Design review of a nanobody against a Clostridium Imm63 family immunity protein

Target, the Imm63 family immunity protein (possibly one domain of it): MKKSAYHYVISEKRQEIKHQVTKNLDELLYSTFKYITFEMACDYEVRNRMEGQDFRRLLFNKQLELINLISEEFSLLLKTEIEVILKKYPFKD

Starting nanobody, numbered sequentially along the chain like the target: EVQLVESGGGLVQAGGSLRLSCVASGILRFFLFMAWYRQPPGNERDWVATIEGRKKNYADSVKGRFTVSRDNAKNTLYLQMNSLEPEDTATYYCWDKFFMIWGQGTLVTVSS

The predicted pose of the binder on its target:
């Protein structure tokens, strides 16, 4: 009983550590792809700039398109971040 | 709220060099649409340099002497100023096009 309880506690700790490592990897991947797709969307917007509208409209739409090709979950996370940004810094057309 | 803080200004002799820094706090961003402006004493704010993604542009008066760059890991925009002249004396500001915000400025004085 005592020996089995010790092994059980160690096994639970290993599961918790594996979960935390997986979460950290997802966070790292999201941050990495957010940067990559933002840089690609920036290059796209600079080349296709539409006068008379807020440049962030084309930028955000392109970044969302690109990151969705990688992960629908990342696209949803990014959309939420964009909504927070736009609440404080609305488009200015 | 995003805030921009410039630093690195000071007094320098003509021919010298300075590197200005602009650090962002608040929402994590990648500084892809940034500019440097300067305001000479008693004059209007003049454009100096722009960085949009990988595209860099400079005012004619600073081409070849100033270099804009960024370090996204540090959320920092830089302006490397070489071969400084007394006419470069000004308060230097960074500007973020994405959020349309200014920093507070850092004073550069170039003496003869």

All structures and binding effects here were predicted computationally, and none is an experimental result.

The first variant changed the nanobody's G to D at position 53 in CDR2 and F to G at position 98 in CDR3. It ranked far lower, with no reliable pose. G53 had only grazed the target's C42, but F98 had nestled among target residues F38, F55, R56, L59, F60 and I85, with a backbone hydrogen bond to R56. Emptying that largely hydrophobic pocket probably hurt, though the added charge may have contributed.

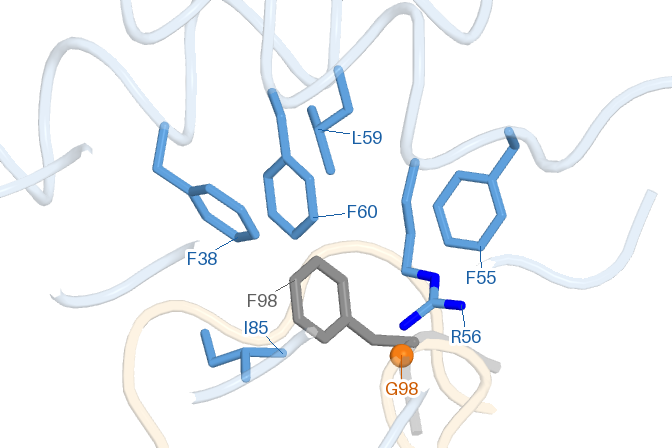
F to G at 98, laid onto the earlier pose near target F38, F55 and F60, with the old side chain gray, the new orange and target residues blue. Here and below, any dashes link polar atoms that lie close in one sampled model; the text goes by what most predictions agree on, which may be fewer bonds.

With E to K at position 52 in CDR2 and F to Y at position 98, predicted binding was greatly reduced, and the complex could not be modelled with confidence. E52 had formed a salt bridge with the target's R49, which lysine would be expected to repel. Tyrosine also brought a hydroxyl to the hydrophobic pocket.

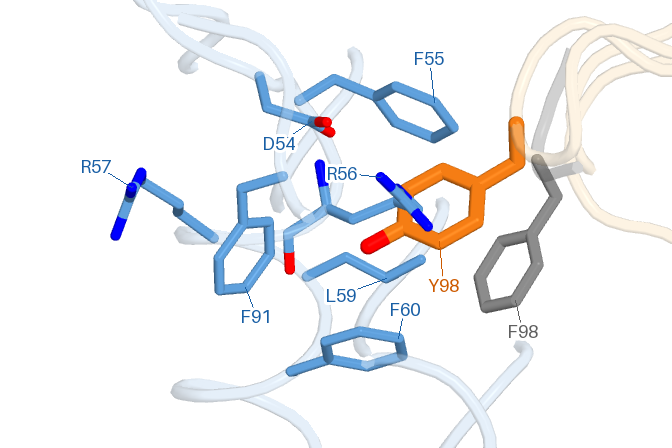
F to Y at 98, laid onto the earlier pose near target F55, R56 and F60.

Next came F to L at position 30 in CDR1 and F to H at position 98. This variant also ranked far lower and had no dependable pose. F30 had rested against the target's K34, Y35 and F38. Leucine offered less surface there, and histidine was a smaller, more polar filling for the pocket.

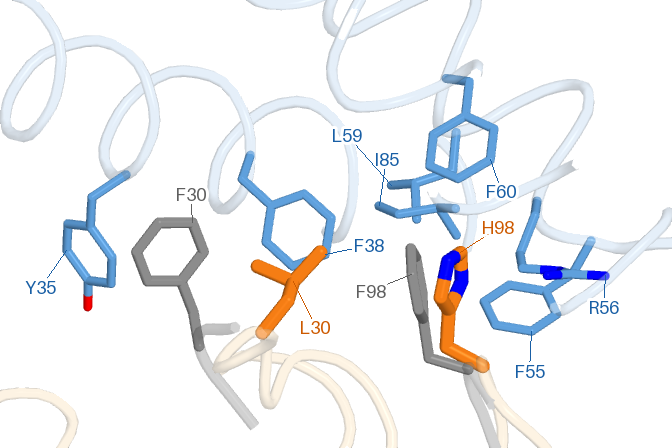
F to L at 30 and F to H at 98, laid onto the earlier pose near target Y35, F38 and F55.

Changing L to W at position 32 in CDR1 and G to A at position 53 improved predicted binding, and this became the working design. W32 met the same target residues as leucine, F38, E39 and C42, with a broader side chain, while A53 turned a glancing contact with C42 into real packing. Either may have outweighed the loss of a hydrogen bond from framework N72 to the target's Y35.

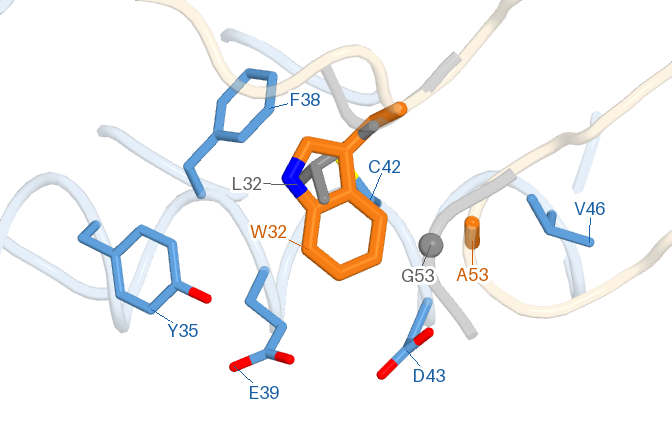
L to W at 32 and G to A at 53, beside target F38, E39 and C42.

The modelled interface deteriorated with F to Y at position 98 and F to G at position 99. Y98 kept the ring's packing but lost the backbone hydrogen bond to the target's R56. G99 scarcely reached the target's Y89, against which F99 had packed. Since tyrosine allowed a pose here, the earlier collapse more likely came from K52.

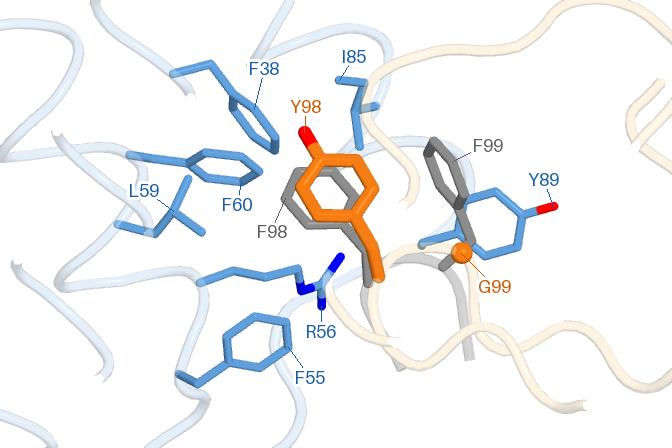
F to Y at 98 and F to G at 99, beside target F55, R56 and Y89.

A variant with K to F at position 97 in CDR3 and F to I at position 99 was predicted to bind far worse, with no convincing placement. K97 had lain against the target's F55, close to the like charge of R49. Removing that apparent repulsion brought no benefit in this pairing, which also changed the contact with Y89.

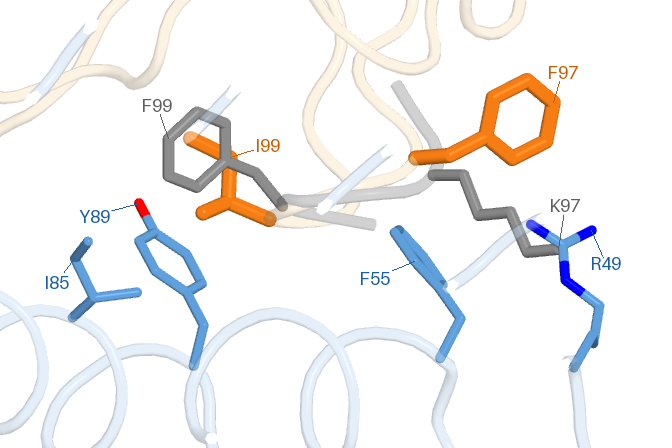
K to F at 97 and F to I at 99, beside target R49, F55 and Y89.

Pairing F to Y at position 30 with F to I at position 99 ranked higher and gave the new working design. F30 had been touching only the target's Y35, whereas Y30 also reached F38. I99 preserved the packing on Y89, so a ring was evidently unnecessary there, and F97 became the likelier cause of the preceding loss.

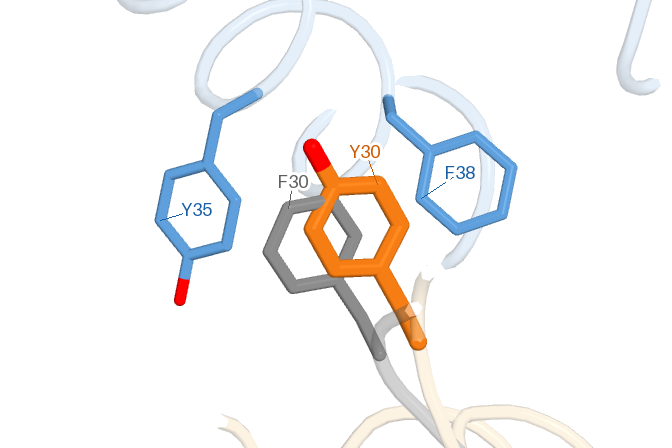
F to Y at 30, beside target Y35 and F38.

Mutating F to Q at position 33 in CDR1 and K to L at position 97 sharply reduced predicted binding and left the pose uncertain. F33 had covered the target's C42, V46, F55 and L59, a nonpolar patch that would suit glutamine poorly. Leucine also removed the charge at 97, so the causes could not be separated.

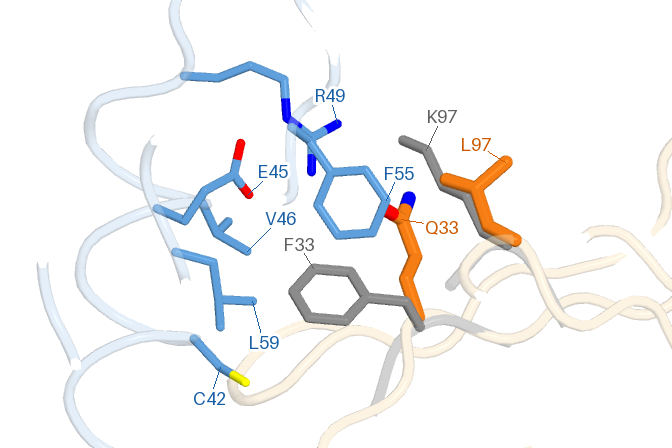
F to Q at 33 and K to L at 97, laid onto the earlier pose near target V46, R49 and F55.

R to N at position 29 in CDR1, with K to W at position 97, ranked far lower and yielded no trustworthy pose. R29 had made no consistent target contact, which pointed toward W97. Hydrophobic replacements for K97 had repeatedly accompanied a lost pose, although the lysine's contacts did not explain why.

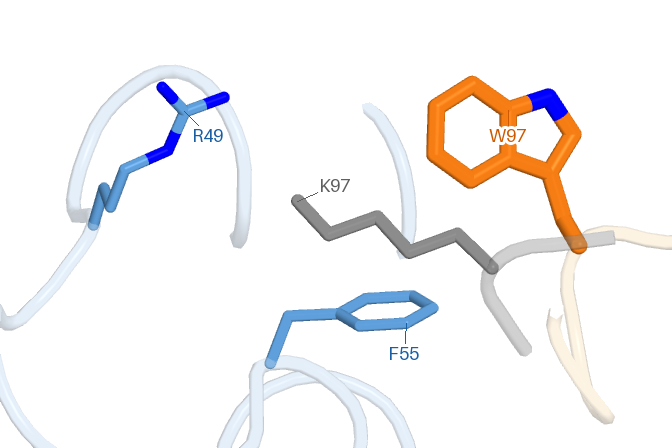
K to W at 97, beside target R49 and F55.

The combination of F to M at position 33 and F to Q at position 98 was predicted to bind much worse, again without a settled pose. Both rings had packed on the target's F55 and L59. Flexible methionine and polar glutamine probably could not replace that shared aromatic core.

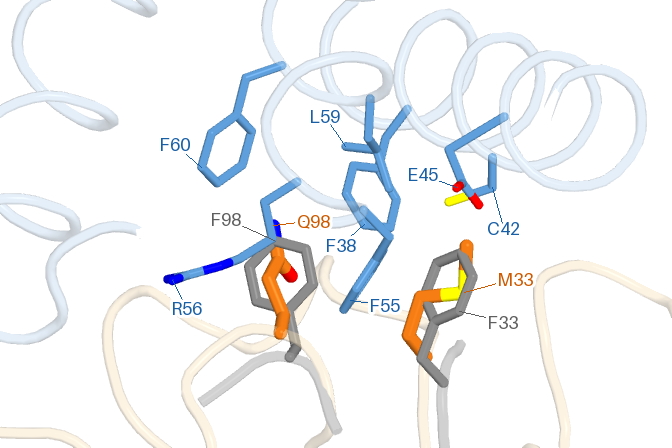
F to M at 33 and F to Q at 98, beside target F38, F55 and L59.

With W to Y at position 32 and M to R at position 100 in CDR3, the modelled interface improved, and both mutations entered the working design. Y32 kept the packing on the target's F38, E39 and C42 and added a hydrogen bond to E39. R100 retained methionine's contact with the target's K92 and gained a salt bridge to D54, despite the nearby positive R56. Either new polar interaction could account for the gain.

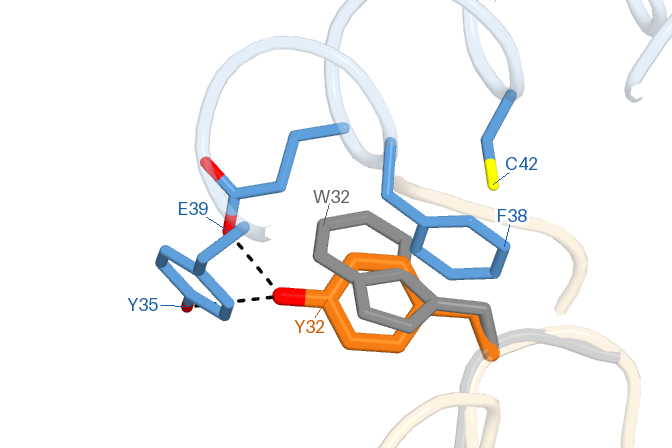
W to Y at 32, beside target F38, E39 and C42.

Predicted binding fell steeply with A to V at position 53 and R to W at position 54 in CDR2, and no reliable pose emerged. The nanobody's R54 had formed a salt bridge with the target's D43, which tryptophan could not supply. Valine also added bulk where alanine already met C42.

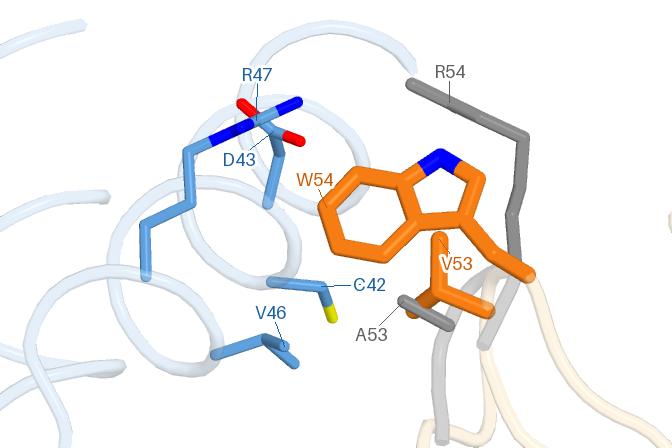
A to V at 53 and R to W at 54, beside target C42 and D43.

Another variant carried R to M at position 54 and I to A at position 99, and ranked far lower. M54 only brushed the target's D43, while A99 still packed on Y89. The missing salt bridge was the clearest explanation, though the smaller side chain at 99 may have added to the cost.

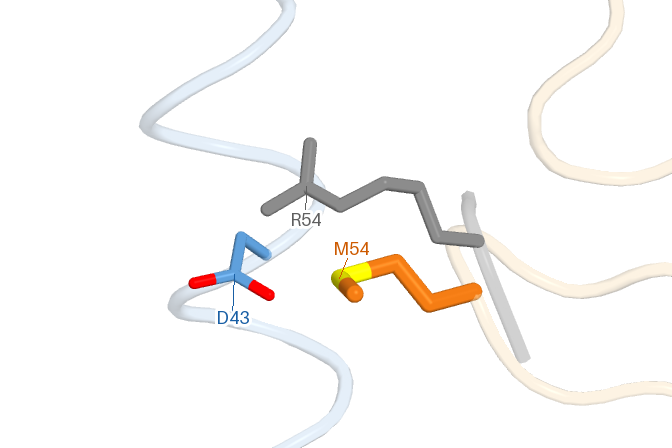
R to M at 54, beside target D43.

Y to W at position 32 together with E to L at position 52 greatly reduced predicted binding, leaving no credible pose. These mutations removed the groups that bonded to the target's E39 and R49. W32 had served in an earlier working design, so losing the glutamate was probably the more damaging change.

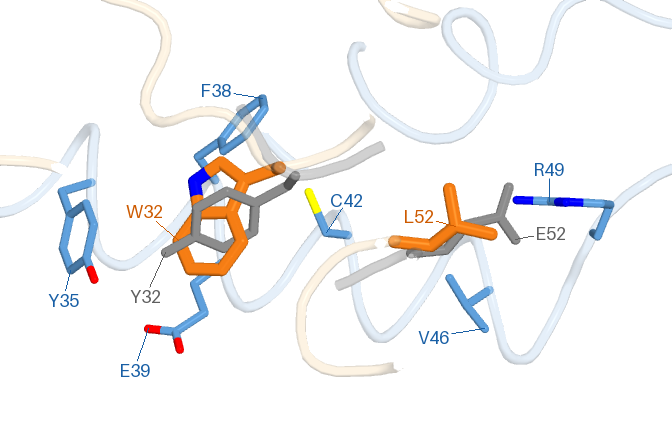
Y to W at 32 and E to L at 52, beside target E39 and R49.

The variant with E to F at position 52 and I to V at position 99 was predicted to bind far worse and could not be placed confidently. Valine only trimmed the side chain facing the target's Y89, whereas phenylalanine left R49 without its acidic partner, again suggesting that the salt bridge mattered.

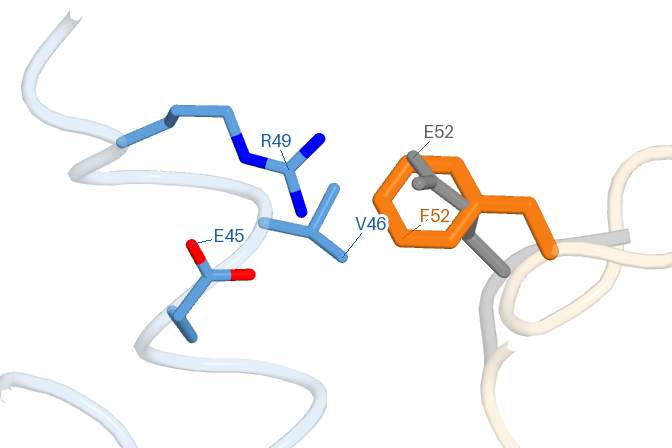
E to F at 52, beside target E45, V46 and R49.

After Y to F at position 30 and F to I at position 98, the modelled interface deteriorated markedly. F30 touched the target's Y35 and F38, where Y30 had by then been contacting F38 and I85. I98 kept the backbone hydrogen bond but lost the packing on R56. Its neighbours shifted too, with I99 moving from the target's Y89 to I85 and R100 from K92 to Y89. As F30 had been tolerated before, the pocket probably needed more than hydrophobicity alone.

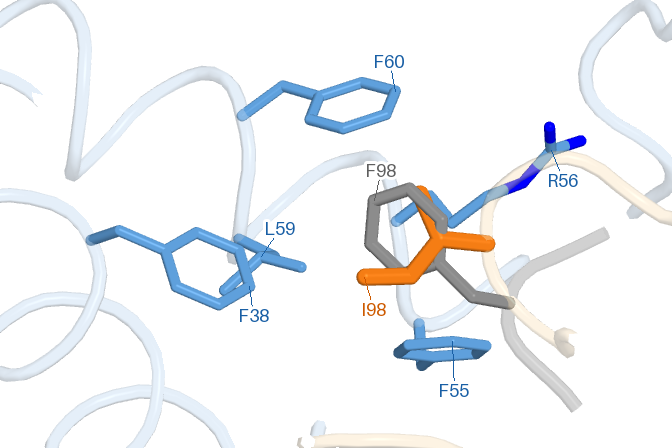
F to I at 98, beside target F38, F55, R56, L59 and F60.

Introducing A to I at position 53 and R to I at position 54 gave a much lower ranking. I53 extended alanine's contact with the target's C42 to D43 and V46, but I54 made no lasting contact. The extra packing apparently could not replace the salt bridge to D43.

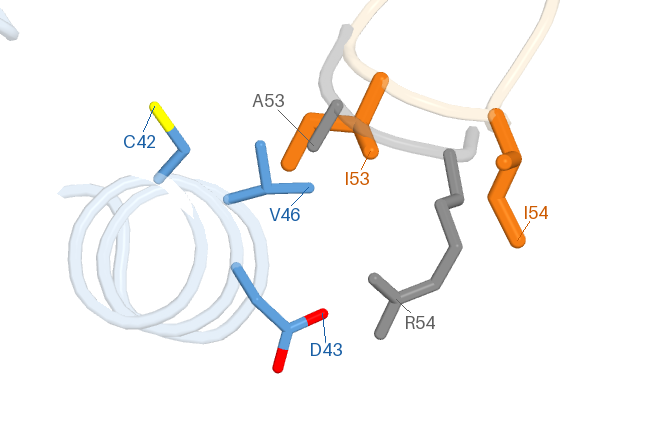
A to I at 53 and R to I at 54, beside target C42, D43 and V46.

With F to M at position 33 and R to I at position 100, predicted binding was greatly reduced. M33 held on to the target's C42 and F55 but lost V46 and L59. I100 still touched K92 but gave up the salt bridge to D54. Both losses plausibly contributed.

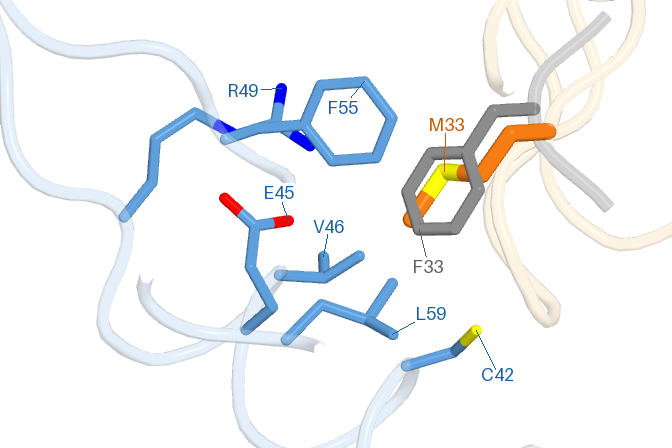
F to M at 33, beside target C42, V46, F55 and L59.

The best design overall was the working design carrying Y30, Y32, A53, I99 and R100. It ranked far higher than the starting nanobody and had a confidently predicted interface.

Final sequence: EVQLVESGGGLVQAGGSLRLSCVASGILRYFYFMAWYRQPPGNERDWVATIEARKKNYADSVKGRFTVSRDNAKNTLYLQMNSLEPEDTATYYCWDKFIRIWGQGTLVTVSS

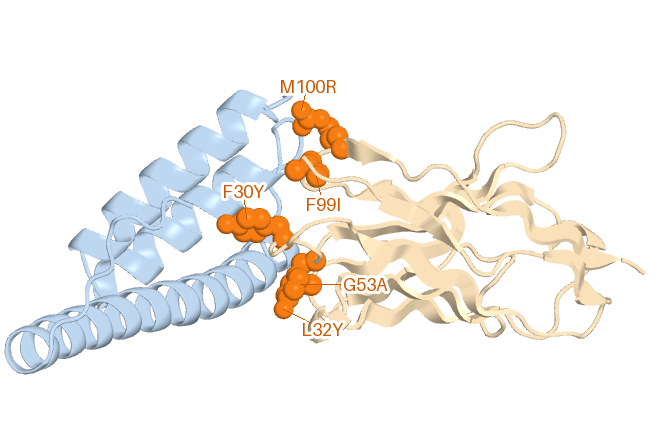
The whole final complex, with the target pale blue, the nanobody pale orange and side chains that differ from the start as orange spheres.

The predictions favored a core of phenylalanines at nanobody positions 33 and 98, covering the target's hydrophobic surface around F55 and L59. Beside it, they favored tyrosine at 30 against F38, tyrosine at 32 hydrogen bonding to E39, a small alanine at 53 against C42, and a hydrophobic residue such as isoleucine at 99 against Y89. Complementary charges completed the interface, with the nanobody's E52, R54 and R100 paired with the target's R49, D43 and D54, respectively.

Because mutations came in pairs, these individual preferences remained inferences. The predictions argued against replacing either core phenylalanine, trading salt bridges for hydrophobic bulk, or swapping K97 for a hydrophobic residue, even though it sat near a like charge.